A protein surface made of exposed backbone, a few greasy side chains and scattered positive charges poses an awkward chemical problem. A binder has to cover the nonpolar patches while finding partners for the polar groups it hides from water. Here that surface belongs to NrdH-redoxin from Euryarchaeota, and the binder is a nanobody. All structures and effects on binding are computed, judged from predicted models of the interface rather than measured.

The target sequence is: MVIKIFTLPNCPHCKILKDKIRSVGIPFKELDMEDPDCMTDLIMDGVYVKEGPVLFIDGRYYTHDQIFDKQNNLSQEISRIFDSWTKNL

The starting nanobody is: EVQLVESGGGLVQPGGSLRLSCAASGYTGSLEYMGWYRQAPGKGREFVAAIYDHDRTYYADSVKGRFTISRDNSKNTVYLQMNSLRAEDTAVYYCAAILDWDKMQMYWGQGTQVTVSS

Predicted structure:
Amino acid sequence: MVIKIFTLPNCPHCKILKDKIRSVGIPFKELDMEDPDCMTDLIMDGVYVKEGPVLFIDGRYYTHDQIFDKQNNLSQEISRIFDSWTKNL
Amino acid sequence: EVQLVESGGGLVQPGGSLRLSCAASGYTGSLEYMGWYRQAPGKGREFVAAIYDHDRTYYADSVKGRFTISRDNSKNTVYLQMNSLRAEDTAVYYCAAILDWDKMQMYWGQGTQVTVSS
């Protein structure tokens, strides 16, 4: 499973996501959304967002509203992906 | 070809200590992620500890304060210092590494047995 997290400074949801991924032990690469090369890569792949985090899993991007539900918990889709990794570890 | 070799496992009494080593060979680049995972009898493999670039370290809650991950940059080796061992720490311990973040390919060692028993 390939995981990259695109983050911004002063981003509470970025911290929540990173802490959760670390707690389940999934390795990830952190990329800075303020880096022009990172932002160019996102735009070239069709991701147009102003806020973080952006989560990349196995060729698919997830934006803030796809990662979190309205209560700021992980969405069901993301939770299932992380649970699946743990079970198949 | 990349190989990871764990060593340092063994039998130890509760409250004892062990130091695990994982040496990476067959790779001349920098290892940006190395981690320890463990598998107890009849259970799935679980995360123990990880070290990223610039020595950023992370631990599972069950081992915080008792285990310390570190590495020796000159030897391409990661260590797991395990103190205050408990029966629940009994498992096969696996070293893992990532060489290519774009592929997220995890390389695994063969494991080293740690047994904590009276």

Residues are numbered sequentially along each chain, without an antibody numbering scheme. At the start, the binder's Tyr33, Ile98, Trp101 and Met106 gather around Pro27, in a target loop. The binder's Tyr52 hydrogen-bonds to the backbone of the neighboring Phe28, while Tyr58 meets the target's Arg22 and Asp102 pairs with its Lys4. Each candidate is built from the best design so far and compared with it.

The first candidate, with Y33A in CDR1 and Y52E in CDR2, is predicted to lose a great deal of affinity. It has no reliable placement on the target. Alanine removes the ring that lay against Pro27, and glutamate cannot offer the hydrogen that tyrosine can donate to the Phe28 backbone. Either could be responsible.

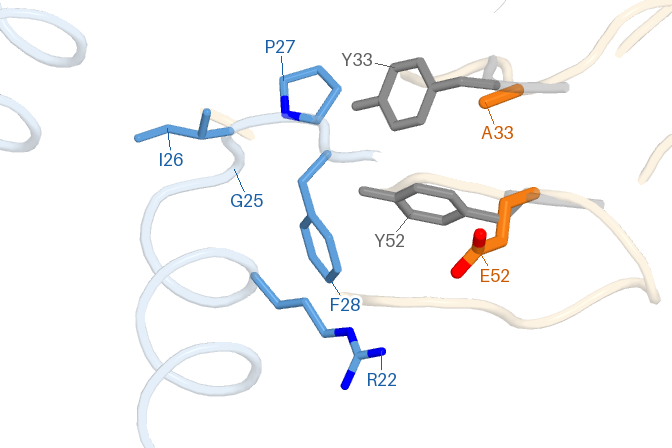
Y52E and Y33A laid onto the earlier pose, with old side chains in gray, new ones in orange, and target residues including Pro27 and Phe28 in blue. Here and below, any dashes link polar atoms that lie close in one sampled model; only those that persist from model to model count as bonds in the text.

Predicted affinity following Y33V, Y52N, Y58M and I98V turns out far lower, and the binding mode is uncertain. Two side chains touching Pro27 shrink, asparagine has less reach toward Phe28, and methionine lacks the hydroxyl that Tyr58 offered the target's Arg22.

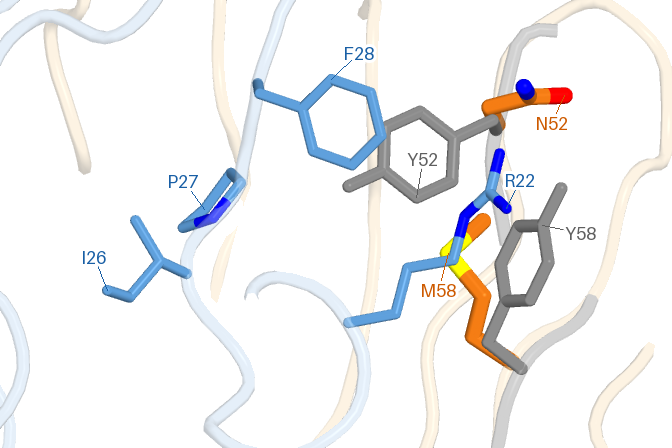
Y58M and Y52N laid onto the earlier pose, near the target's Arg22 and Phe28.

Y52W with W101F appears strongly unfavorable to modelled binding, leaving no dependable complex. Both positions stay aromatic, but Trp101 in CDR3 spanned the target's Pro27, Phe28 and Lys29. A smaller ring may cover that stretch poorly, or a larger one may not fit at 52.

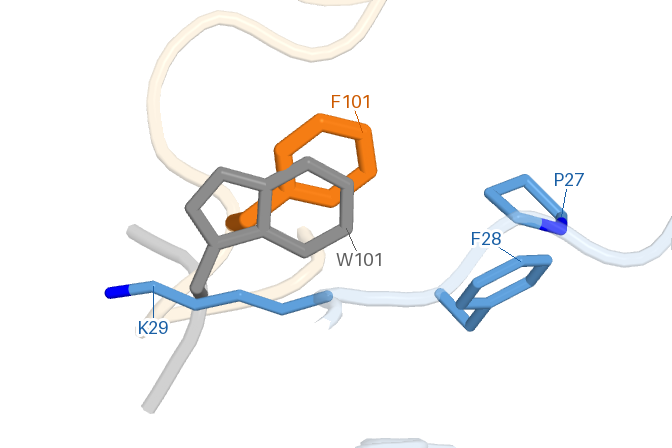
W101F beside the target's Pro27, Phe28 and Lys29.

The I98Y and K103S variant is expected to lose affinity, and its position on the target is unresolved. The binder's Lys103 had no lasting contact, so suspicion falls on tyrosine crowding the space where Ile98 met Pro27.

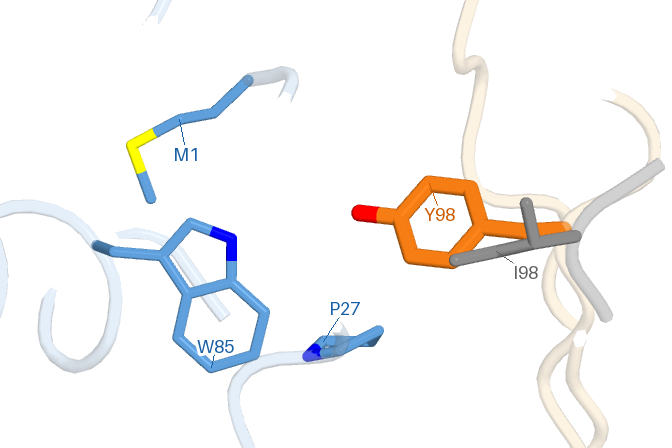
I98Y with the target's Met1, Pro27 and Trp85.

Computed affinity drops steeply after Y33N, Y52W, Y58R and D102P, with no trustworthy arrangement of the two proteins. Besides altering the tyrosines at Pro27 and Phe28, this candidate puts a positive charge where Tyr58 faced the target's Arg22 and removes the acid paired with its Lys4.

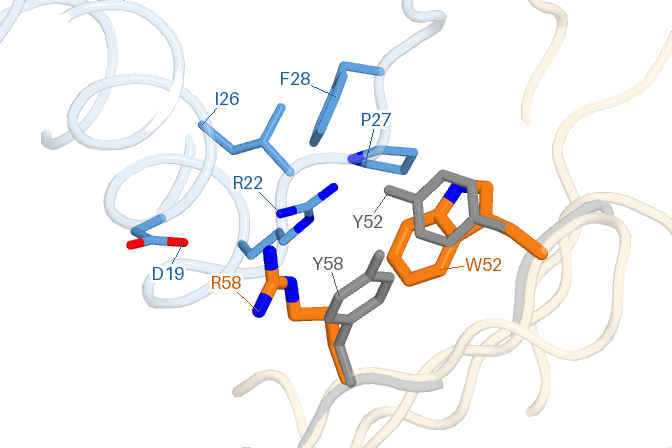
Y52W and Y58R laid onto the earlier pose, near the target's Asp19, Arg22 and Phe28.

Together, Y33V, R56D, Y58W and K103Y seem inconsequential for predicted binding. Val33 only grazes Pro27, and Trp58 rests against the target's Arg22 without the old hydrogen bond. The binder's Arg56 no longer sets its charge beside that arginine, though neither Asp56 nor Tyr103 finds a regular partner. Gains and losses may cancel, and the starting design stays in place.

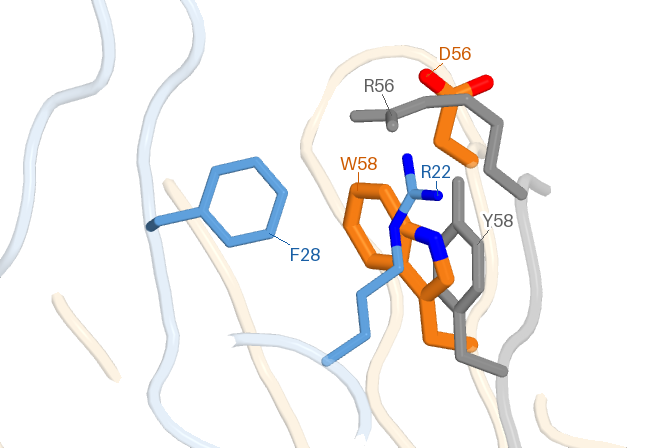
Y58W and R56D near the target's Arg22 and Phe28.

The variant carrying Y52L and Y58P is predicted to bind much more weakly, and it finds no settled position. Neither replacement side chain can make the hydrogen bonds that the tyrosines made to Phe28 and Arg22, and proline may also distort the CDR2 backbone.

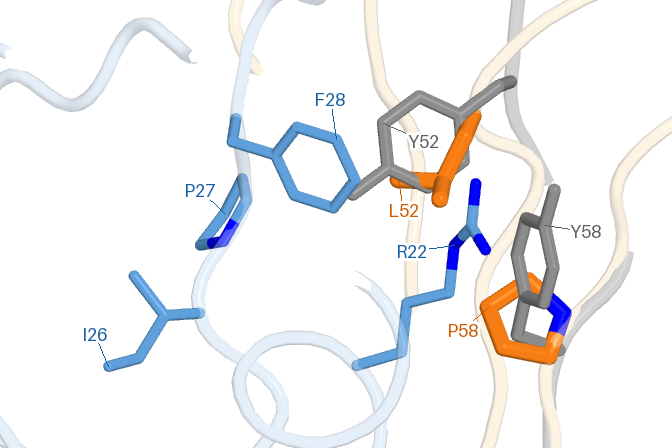
Y52L and Y58P laid onto the earlier pose, near the target's Arg22 and Phe28.

With E32D, Y58N and M104R, modelled affinity comes out far lower, and the new contacts cannot be read reliably. The binder's Glu32 only brushed the target's Lys29, and Tyr58 held Arg22. Met104 lay against the target's Val2 and Ile3, where an arginine could bring unwelcome charge close to Lys4.

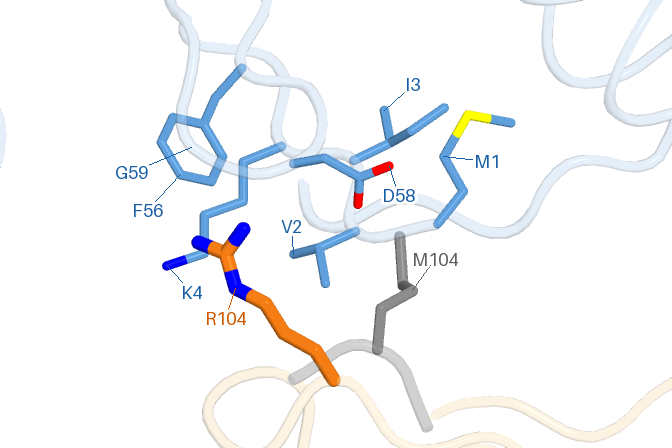
M104R laid onto the earlier pose, near the target's Val2, Ile3 and Lys4.

Y52F plus Y58D looks highly unfavorable in the prediction, which yields no convincing complex. Phenylalanine keeps the ring but loses the hydroxyl available to the Phe28 backbone. Aspartate might seem a natural partner for the target's Arg22, yet it does not rescue this pair.

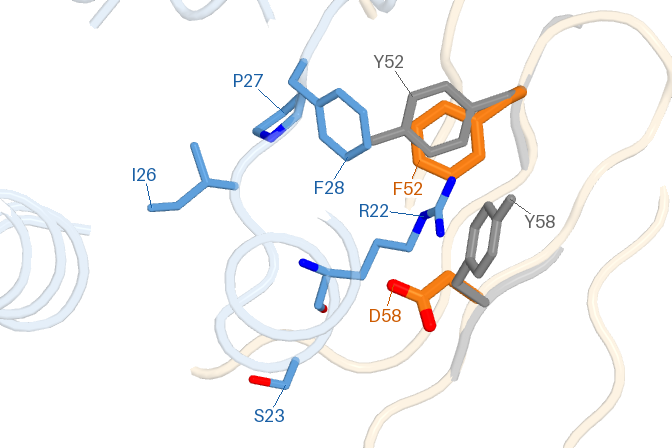
Y58D and Y52F laid onto the earlier pose, near the target's Arg22 and Phe28.

The Y58N and Q105H variant is predicted to gain affinity, and becomes the best design so far. Asn58 still lies against the target's Arg22 and hydrogen-bonds to its backbone, which a short amide may suit. His105 brushes the target's Val2, where glutamine had no steady partner, and Tyr52 now leans on Phe28. The earlier setback involving Y58N therefore probably owed more to its companions.

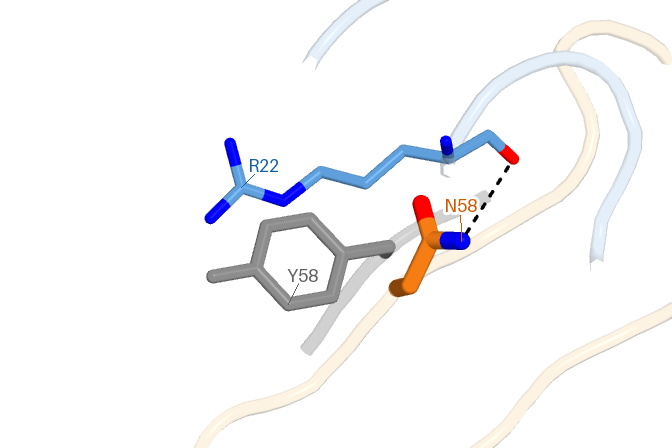
Y58N beside the target's Arg22.

Expected affinity following E32D and D102L is far lower, and the docking becomes uncertain. Shortening the binder's Glu32 affects only a glancing contact with Lys29. Leucine, however, cannot keep Asp102's salt bridge to the target's Lys4, which seems the likelier cost.

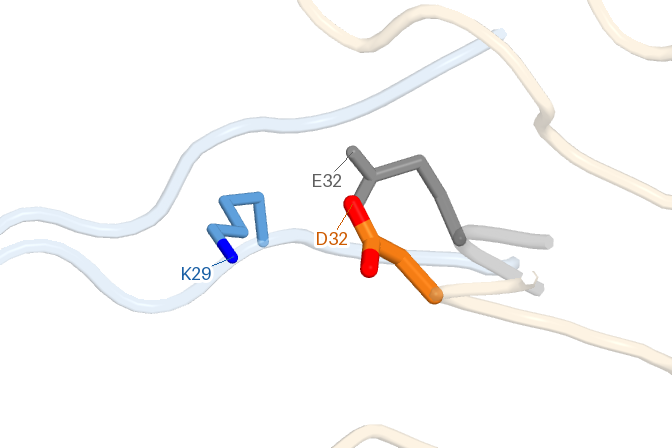
E32D beside the target's Lys29.

D55G with I98V appears favorable to computed binding, and both are carried forward. Val98 keeps Pro27 but gives up isoleucine's contact with the target's Val2, while Met104 picks up Ile3. Position 55 has no sustained contact before or after. Glycine may relax the CDR2 turn, but the contacts do not clearly explain the gain.

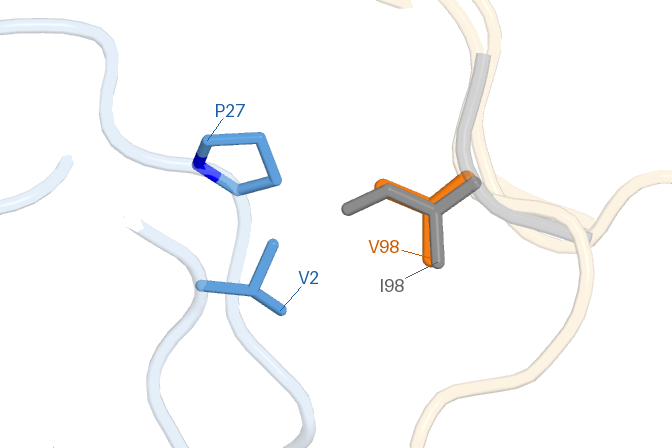
I98V with the target's Val2 and Pro27.

The candidate with Y52I, N58Y and W101F is expected to lose much of its affinity, and cannot be placed with assurance. It removes the ring lying on Phe28, trades away the asparagine bonded to the Arg22 backbone, and shrinks the tryptophan that reached from the target's Val2 to Lys29.

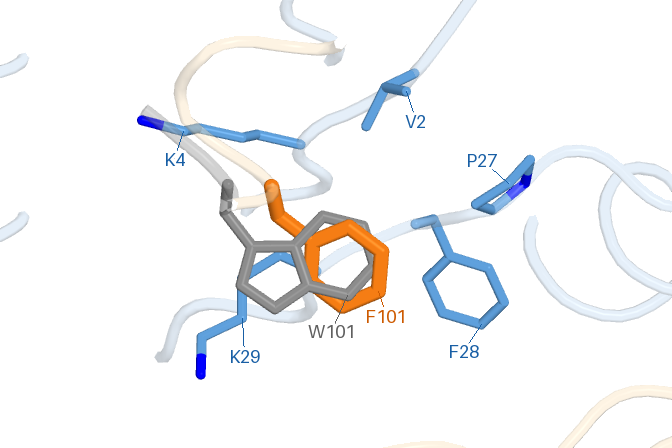
W101F laid onto the earlier pose, near the target's Val2, Pro27, Phe28 and Lys29.

After Y52R, R56F and V98E, predicted affinity is sharply lower and the binding geometry is unclear. Phenylalanine removes a positive charge near the target's Arg22, but charges now replace the side chains that nestled against Phe28 and Pro27. Burying them would probably be costly.

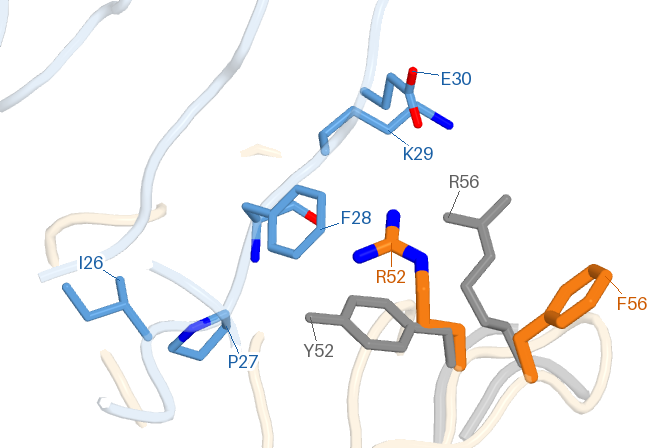
R56F and Y52R laid onto the earlier pose, near the target's Phe28, Lys29 and Glu30.

Y33H, D102L and H105N together look very unfavorable to modelled binding, with no credible complex. A smaller, more polar ring replaces the one on Pro27, and the histidine that skimmed Val2 is gone. The salt bridge to the target's Lys4 is also forfeited again.

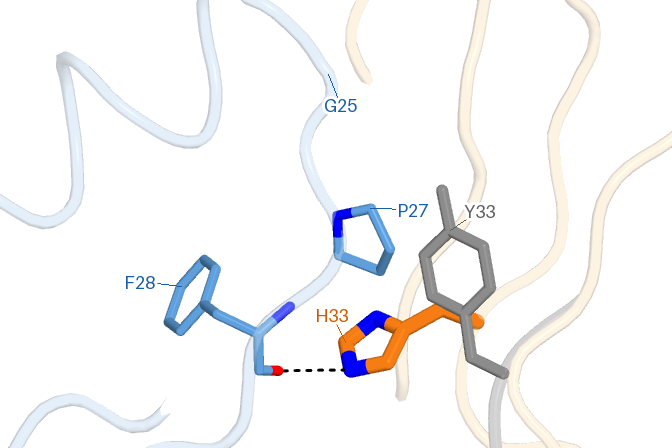
Y33H near the target's Gly25, Pro27 and Phe28.

The E32D and M104E variant is predicted to suffer a large loss of affinity. Met104 had covered the target's Val2, Ile3, Lys4 and Phe56, whereas glutamate keeps only Val2. Position 32 has no steady contact in either form, so lost nonpolar packing is a plausible cause in this model.

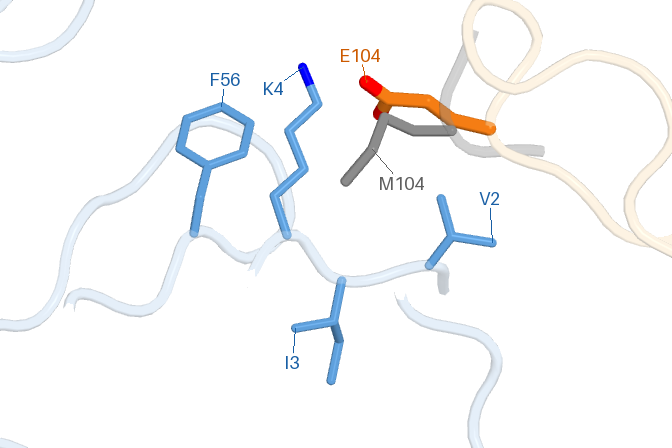
M104E with the target's Val2, Ile3, Lys4 and Phe56.

Computed affinity following E32D, R56S and M104E turns out higher, making this the best design so far. Only R56S separates it from the previous candidate. Ser56 has no regular partner, so the likely benefit is relief from repulsion by the target's Arg22, although removing that charge was not enough in other combinations.

Glu104 also sits differently, making a backbone-to-backbone hydrogen bond with the target's Met1 and lying against its Asp58 despite the like charge. Trp101 gains contact with Lys4. The same glutamate can evidently fare very differently depending on changes elsewhere.

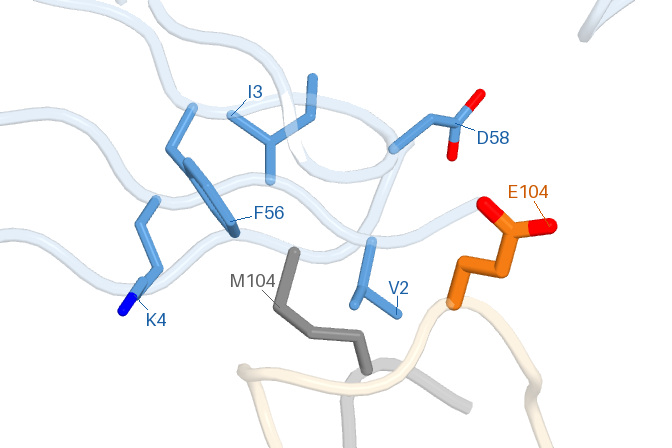
M104E with the target's Val2, Lys4, Phe56 and Asp58.

N58W with V98Y seems strongly unfavorable to predicted binding, and no clear binding mode emerges. Tryptophan replaces the amide bonded to the Arg22 backbone, while tyrosine must fit where valine touched the target's Val2 and Pro27. An earlier candidate tolerated Trp58, so crowding at 98 is the stronger suspect.

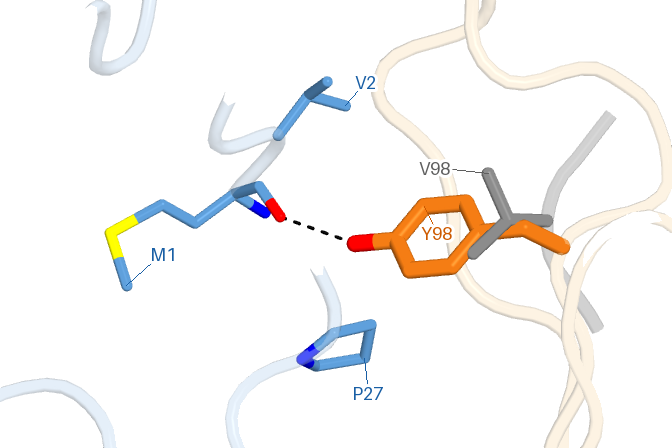
V98Y with the target's Met1, Val2 and Pro27.

The variant with L31P, H54D, K103D and M106L is expected to gain affinity, and all four changes are kept. Leu106 holds Pro27 but loses methionine's contact with the target's Trp85. Pro31, Asp54 and Asp103 have no steady partners, though the old Lys103 grazed Val2.

Nearby, Glu104 forms a salt bridge with the target's Lys4, perhaps helped by the more acidic loop. That may outweigh the loss of Tyr52's hydrogen bond to Phe28, Val98's contact with Val2 and Trp101's with Lys4, but no single change can take the credit.

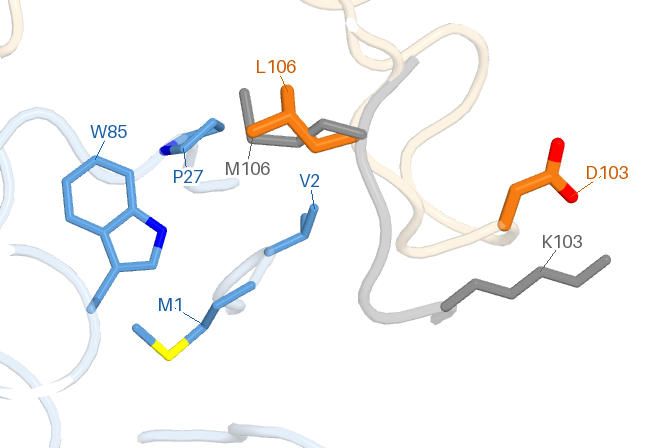
M106L and K103D with the target's Met1, Val2, Pro27 and Trp85.

This last candidate is the best overall, with a confidently modelled interface and far better predicted binding than the start. Its sequence is: EVQLVESGGGLVQPGGSLRLSCAASGYTGSPDYMGWYRQAPGKGREFVAAIYDDGSTNYADSVKGRFTISRDNSKNTVYLQMNSLRAEDTAVYYCAAVLDWDDEHLYWGQGTQVTVSS

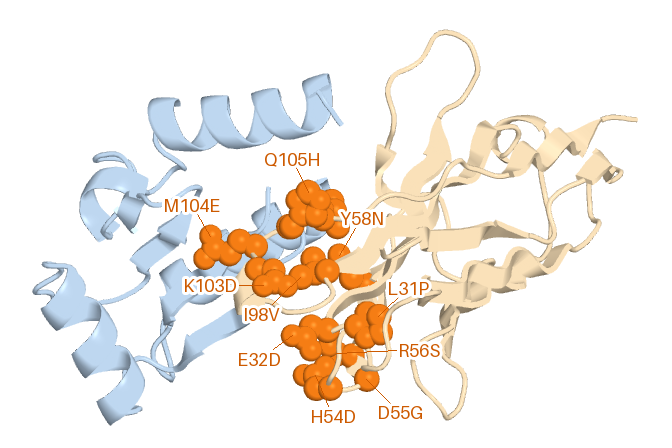
The final complex, with the target in pale blue, the binder in pale orange and side chains that differ from the start as orange spheres.

For this target, the predictions favor a snug, largely nonpolar collar around Pro27, built from the binder's Tyr33, Val98, Trp101 and Leu106. Position 98 seems to need a compact hydrophobic side chain, so tyrosine and glutamate are best avoided there. Tyr52 against Phe28 and Trp101 across Pro27 to Lys29 are worth keeping: every candidate replacing either fared much worse in the models, though neither was changed alone. The unchanged framework completes the interface, with Tyr37 bonded to the target's Gly25 backbone and touching Trp85, Phe47 on Gly25, and Tyr37, Arg45 and Trp108 around Leu89.

At the charged edges, the predictions favor keeping the binder's Asp102 opposite the target's Lys4. Glu104 can join it, but only in a supportive background. Near the target's Arg22, they favor a small amide at binder position 58 to meet the backbone and a small, neutral residue at 56, with positive charge kept away from both.